Interviewer: The target is an acetyltransferase from Actinomycetes, possibly a single domain of it: MTTSTIAFQQFTTAKDVAPELRQTLADCWVEVTNAGGAAGFPFPPVDAATVLSALDRIINQLCPDTCRLLTARVDGELAGWLNIRRDPFELIAHWGTLHHVQTRTSVRGQGVGRALMEEARRIARDEIGLEQLHLAARGGVGLEGFYRRLGWQEIGRWPGALRFAAGDDCDEILMMLAPL

The starting minibinder is: MLEEIKERIKEQFMDESPSSIERMKEAGETALELREEGLTDVQVFLALAAEHPPVPLEANAQVLEIVKEVQEEES

A model of the two together, with the target as the first chain:
Amino acid sequence: MTTSTIAFQQFTTAKDVAPELRQTLADCWVEVTNAGGAAGFPFPPVDAATVLSALDRIINQLCPDTCRLLTARVDGELAGWLNIRRDPFELIAHWGTLHHVQTRTSVRGQGVGRALMEEARRIARDEIGLEQLHLAARGGVGLEGFYRRLGWQEIGRWPGALRFAAGDDCDEILMMLAPL
Amino acid sequence: MLEEIKERIKEQFMDESPSSIERMKEAGETALELREEGLTDVQVFLALAAEHPPVPLEANAQVLEIVKEVQEEES
């Protein structure tokens, strides 16, 4: 059995995101969100227009030092993506954040999520020069365990921070990866 | 000015929950008030961290930048 190779690509300026890629990223985000993933948009279902608007804001903010898109492809097909951010504000410029971590359901179990997170760590450390990464995870859906197995540690928790319906609250968990 | 700031905050964080967006708008109002009082960027950032603890630090930094941008455009 030949394991598929995961190919990474970064995008650091809006002009490098072709219309076809833009649509593919949005389709992934719609799919992941509507399948119950915790990649933003707390009240699925989400429609394509809403996702495209949010995605366009990210794309328009791309900059090598502050905002990068990282994509993973398996056999030429988009398998997942995330957004790496760093704020240049002097008091917090030494760490960054990961947003919208996504893997397509069709590639679940192939290590794409792990690979994407490991490549983001490398970029943060080696290319951007960051000392820490942070992210927020929804509690109770298995995500904190995934991040913990990758070396992320819970450094804070807001109990019941997100209310999806009466009696359906979940925690927001702040996680950190350091040193990088 | 404040209404433009709030609209940009809504657009910037449109994938967040409505309650998170409202908290960031409140931080934006605080940032505008403090900047009008002459506080430096560092002073404003620290005040946002102290007064709006549910808002993540990096979100407060983005809110501060939005406030600065709107003020510059309208000055």

Designer: All structures and binding effects here are model predictions, and experiments might show something different.

Interviewer: The first round is F45L, in the binder's third helix. What does that phenylalanine touch?

Designer: It rests against the target's Phe89, Leu91 and Ile92. The mutation is predicted to be very harmful, and the model can no longer place the binder reliably. Leucine is hydrophobic too, but probably lacks the ring's breadth to cover this greasy loop.

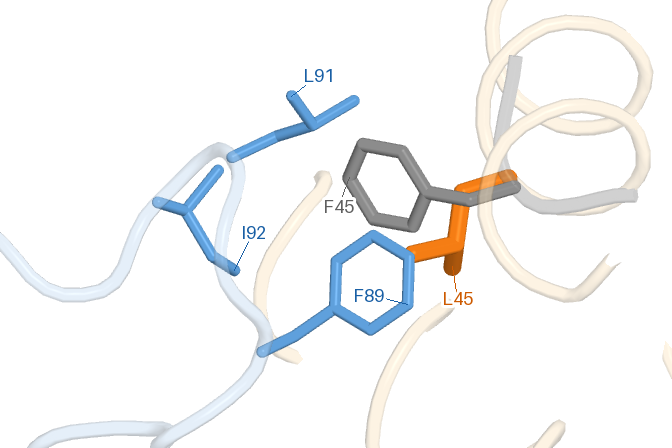
F45L laid onto the starting pose beside the target's Phe89, Leu91 and Ile92, with the old side chain gray, the new one orange and target residues blue. In every panel, a dashed line is a polar contact in that particular model; the description keeps to bonds found in a majority of the models.

Interviewer: What about E58D, in the fourth helix?

Designer: The binder's Glu58 lies against the target's Trp95 and Thr97. Predicted affinity increases, making this the current lead. Aspartate keeps the Trp95 contact and hydrogen-bonds to Thr97, while the binder's Asp15 gains contact with the target's Trp29. The shorter side chain may hold its carboxylate at a better distance from the threonine hydroxyl.

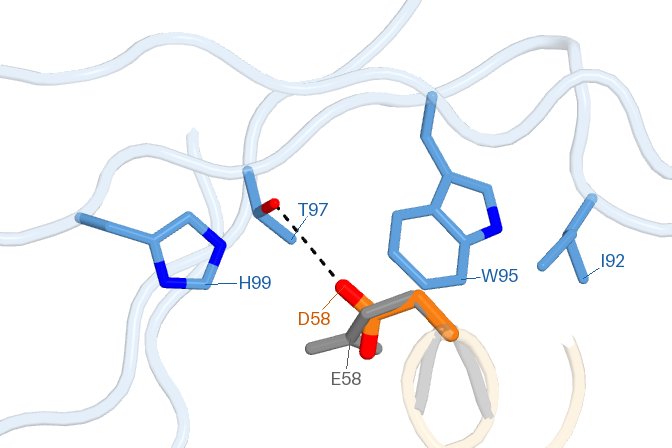
E58D with the target's Ile92, Trp95, Thr97 and His99.

Interviewer: With Asp58 carried forward, how does P53L fare?

Designer: Pro53, in a binder loop, only grazes the target's Trp158. The variant is less likely to bind, by the model. Leucine finds no lasting partner, and the binder's Asp15 loses the target's Trp29. Proline restricts the backbone, so its value may lie in shaping the loop.

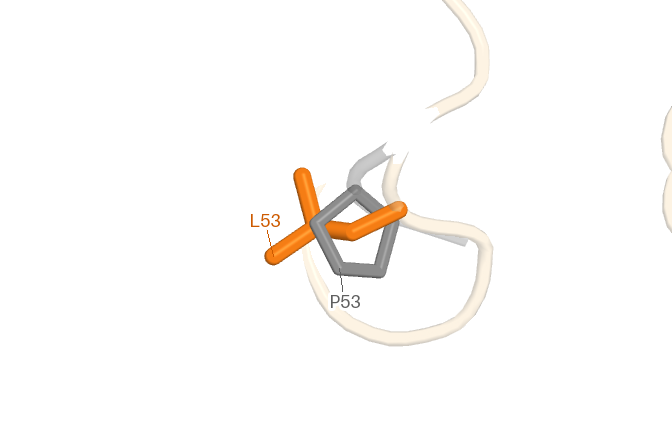
P53L, with no target residue close enough to be drawn.

Interviewer: And P18W, in the second helix?

Designer: The binder's Pro18 sits against the target's Phe43. Predicted affinity decreases sharply. Tryptophan makes no stable contact, and the binder's Gln12 no longer rests on the target's Arg57. The binder's Asp15 loses its backbone hydrogen bond with the target's Phe41 and picks up His100. I suspect the bulky ring cannot fit where proline does, and displaces this stretch.

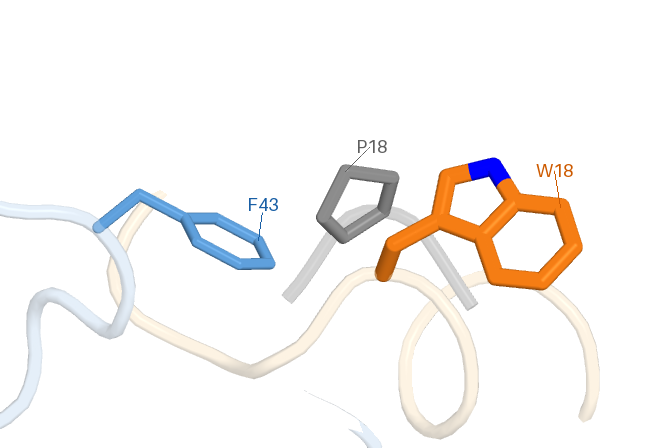
P18W near the target's Phe43.

Interviewer: What happens with V42I, in the third helix?

Designer: The binder's Val42 brushes the target's Phe89, Glu90 and Leu91. This mutation is predicted to be harmless, with no real gain, so the current lead stays. Isoleucine brushes the same residues, while the binder's Asp15 loses the target's Trp29. An extra carbon apparently adds little at this edge.

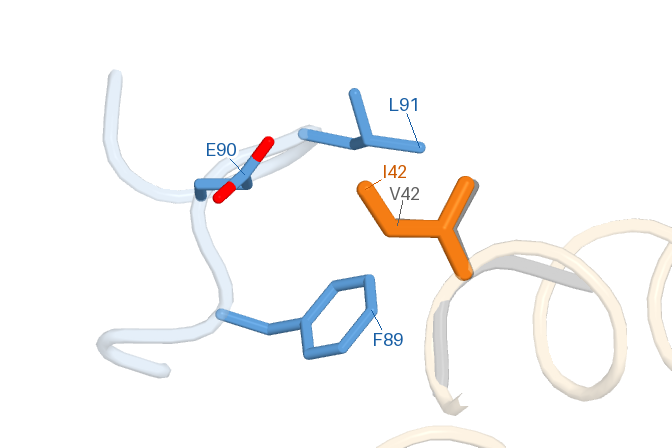
V42I beside the target's Phe89, Glu90 and Leu91.

Interviewer: How about L64M, in the fourth helix?

Designer: The binder's Leu64 just reaches the target's Phe89. Predicted affinity is about unchanged, and the mutation is not kept. Flexible methionine settles more fully against the ring, and the binder's Asp15 again loses the target's Trp29. A closer contact need not bring a predicted gain.

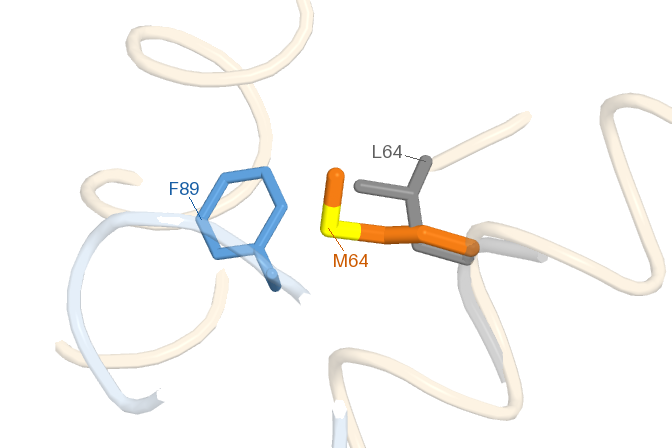
L64M beside the target's Phe89.

Interviewer: What if D15F and F45W come together?

Designer: Asp15, in a binder loop, touches the target's Trp29 and Phe41, with a backbone hydrogen bond to the latter. The binder's Phe45 covers the target's Phe89, Leu91 and Ile92. The pair is far less likely to bind, by the model, and no dependable arrangement emerges. Either larger side chain could crowd its site, but their effects cannot be separated.

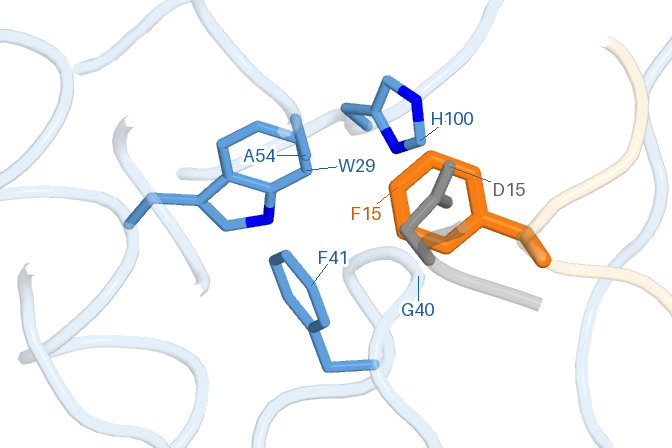
D15F with the target's Trp29, Gly40, Phe41, Ala54 and His100.

Interviewer: What does Q12K do in the first helix?

Designer: The binder's Gln12 hydrogen-bonds to the target's Arg57 and Gln61, and leans on that arginine. Predicted affinity decreases steeply, leaving the binder's position uncertain. Glutamine can both donate and accept hydrogen bonds. Lysine only donates, and its positive charge is probably repelled by Arg57.

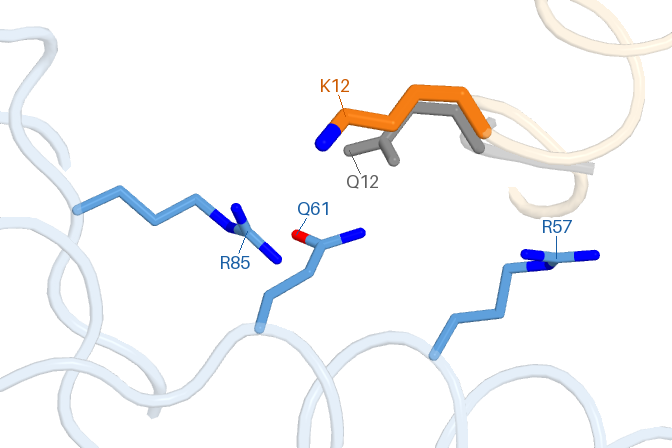
Q12K with the target's Arg57, Gln61 and Arg85.

Interviewer: And F45N combined with L64M?

Designer: The binder's Phe45 covers the hydrophobic loop, whose Phe89 the binder's Leu64 skims. Together the mutations are predicted to be severely harmful, and the model finds no convincing complex. L64M alone is harmless in the predictions, which points to F45N. Small, polar asparagine seems a poor match for that surface.

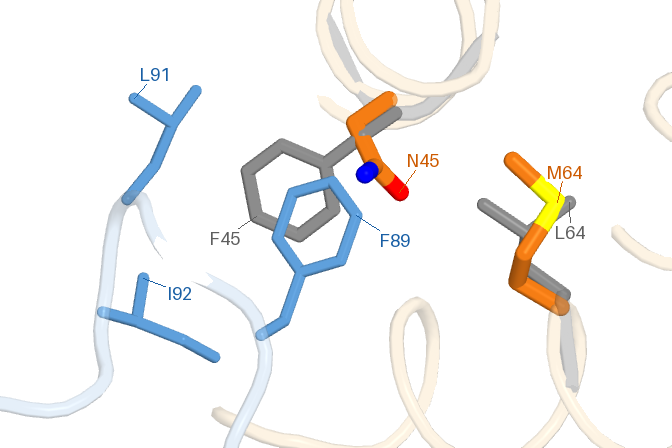
F45N and L64M laid onto the earlier design's pose, with the target's Phe89, Leu91 and Ile92.

Interviewer: What about E65R, in the fourth helix?

Designer: The binder's Glu65 has no consistent target contact. With arginine the design is more likely to bind, by the model, and becomes the current lead. Arg65 forms a salt bridge with the target's Asp87 and lies against Pro88. That charge pairing plausibly outweighs what disappears: the binder's Asp15 contact with Trp29 and its Asp58 hydrogen bond to Thr97.

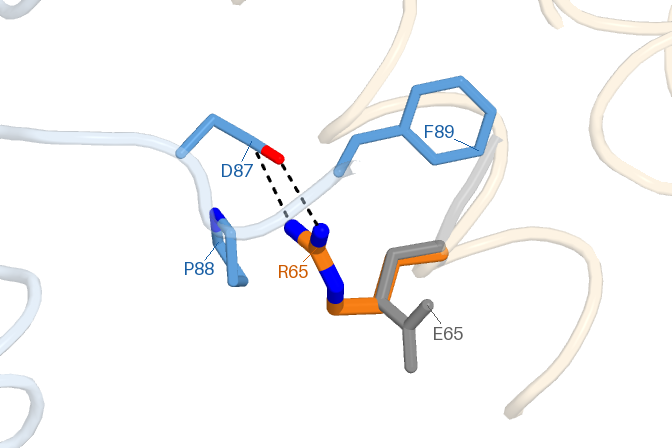
E65R with the target's Asp87, Pro88 and Phe89.

Interviewer: On top of Asp58 and Arg65, how do V42I and E51K do?

Designer: The binder's Val42 now grazes the target's Phe89 and Leu91, while its Glu51, also in the third helix, has no regular partner. The combination is predicted to be helpful, and both mutations join the current lead. Ile42 lightly touches those residues plus Glu90, Lys51 finds no partner either, and the binder's Asp58 regains its bond to Thr97. These contacts don't clearly explain the gain. V42I alone makes no predicted difference on an earlier lead, but E51K is never tried alone, so credit stays with the pair.

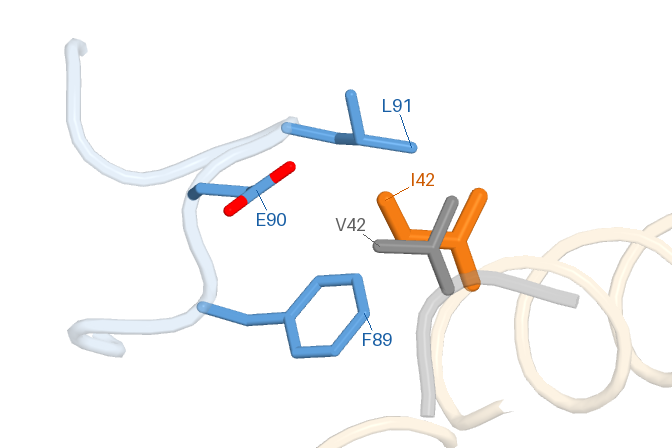
V42I with the target's Phe89, Glu90 and Leu91.

Interviewer: How does S17R with D58S turn out?

Designer: Ser17, in a binder loop, skims the target's Pro42 and Leu162, and the binder's Asp58 holds Trp95 and Thr97. There is a large decrease in predicted affinity. Arg17 only brushes the target's Ala161 and Leu162, and Ser58 only brushes Asp87, Ile92 and Trp95. The binder's Glu11 and Gln12 lose hydrogen bonds to the target's Arg57 and Gln61, and its Met14 trades Ser53 for Arg57. Serine may be too short to reach Thr97, though either mutation could drive the shift.

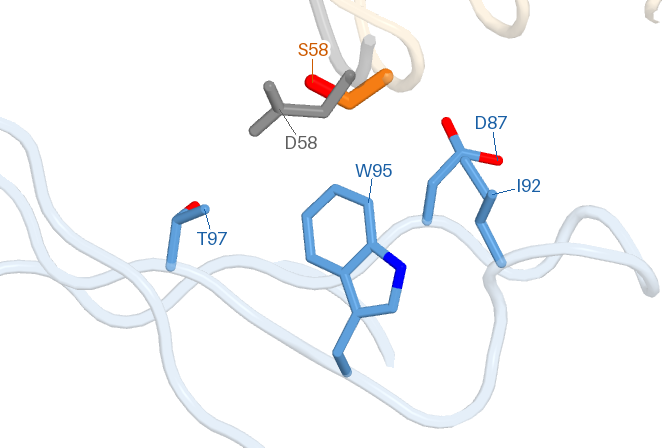
D58S with the target's Asp87, Ile92, Trp95 and Thr97.

Interviewer: And the neighbouring mutations F45M and L46D?

Designer: The binder's Phe45 and Leu46 both touch the target's Leu91, with Phe45 also covering Phe89 and Ile92. By the model, this variant is much less likely to bind, and it has no trustworthy placement. Methionine lacks the flat ring, and aspartate puts a charge against a hydrophobic surface. Either or both could be responsible.

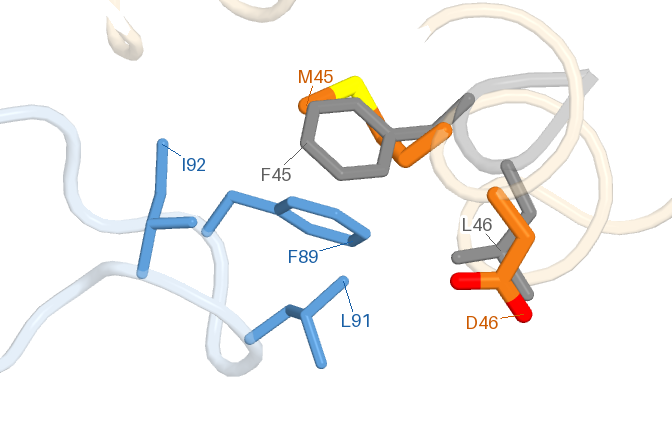
F45M and L46D with the target's Phe89, Leu91 and Ile92.

Interviewer: What about F45W paired with D58K?

Designer: The binder's Phe45 sits on the hydrophobic loop, and its Asp58 touches the target's Trp95 and bonds to Thr97. This pairing is predicted to be highly harmful, and the model cannot settle on a complex. Tryptophan may be too large, while lysine reverses the charge near the target's Arg85 and Arg86. Neither effect is isolated.

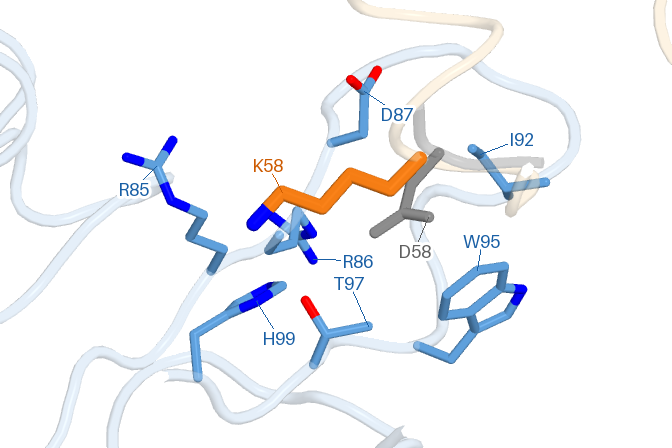
D58K laid onto the earlier design's pose, with the target's Arg85, Arg86, Asp87, Ile92, Trp95, Thr97 and His99.

Interviewer: How do D41E and L64A fare?

Designer: The binder's Asp41, in the third helix, and Leu64 each lightly touch the target's Phe89. Predicted affinity decreases greatly. The binder's Glu41 and Ile42 now press on Phe89, while Ala64 loses touch. Its Asp15 swaps the backbone bond with the target's Phe41 for a hydrogen bond to His100, and its Asp58 lets go of Thr97. Removing bulk on one side of Phe89 and adding it on another may tilt the binder.

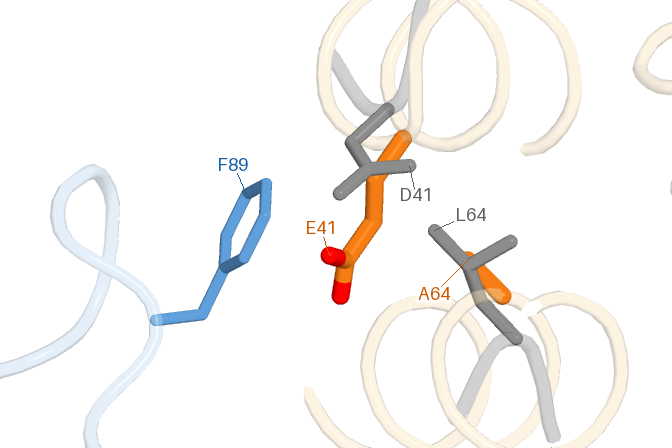
D41E and L64A around the target's Phe89.

Interviewer: Which design comes out best overall?

Designer: The one carrying V42I, E51K, E58D and E65R. It is far more likely to bind than the start, by the model, and its predicted interface is confident.

Its sequence is: MLEEIKERIKEQFMDESPSSIERMKEAGETALELREEGLTDIQVFLALAAKHPPVPLDANAQVLRIVKEVQEEES

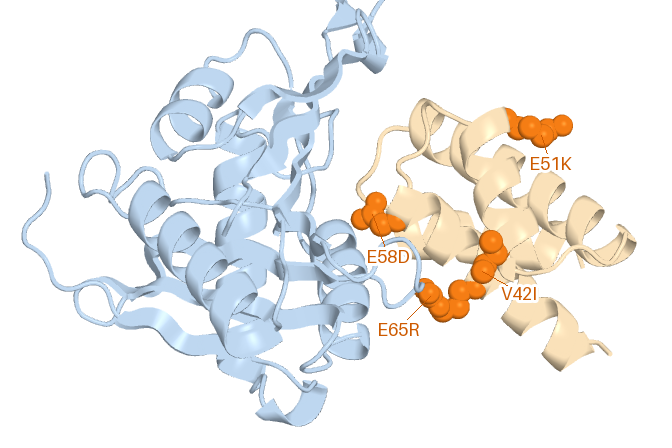
The final complex, with the target pale blue, the binder pale orange and side chains that differ from the start as orange spheres.

Interviewer: What does this target want from a binder?

Designer: The predictions favor hydrophobic cover for the target's Phe89, Leu91, Ile92 and Trp95, supplied by the binder's Phe45, Leu46, Leu57 and Ala61. Every variant replacing Phe45 fares far worse, though only leucine is tried alone. Nearby, they favor a short acid at binder position 58 for the target's Thr97, and arginine at 65 for its Asp87.

Elsewhere, they favor keeping the binder's neutral Gln12 by the target's Arg57 and Gln61, its Asp15 backbone against Phe41, its compact Pro18 against Phe43 and its loop residue Pro53. The binder's Glu11 backbone also bonds to Arg57, its Met14 rests on Ser53 and Ala54, and its Arg23 and Pro54 meet Trp158, though none of these is mutated.

Binder positions 42 and 64 tolerate similar hydrophobic side chains. The predictions argue against bulk at 18, positive charge at 12 and, less directly, polar residues facing the target's hydrophobic loop.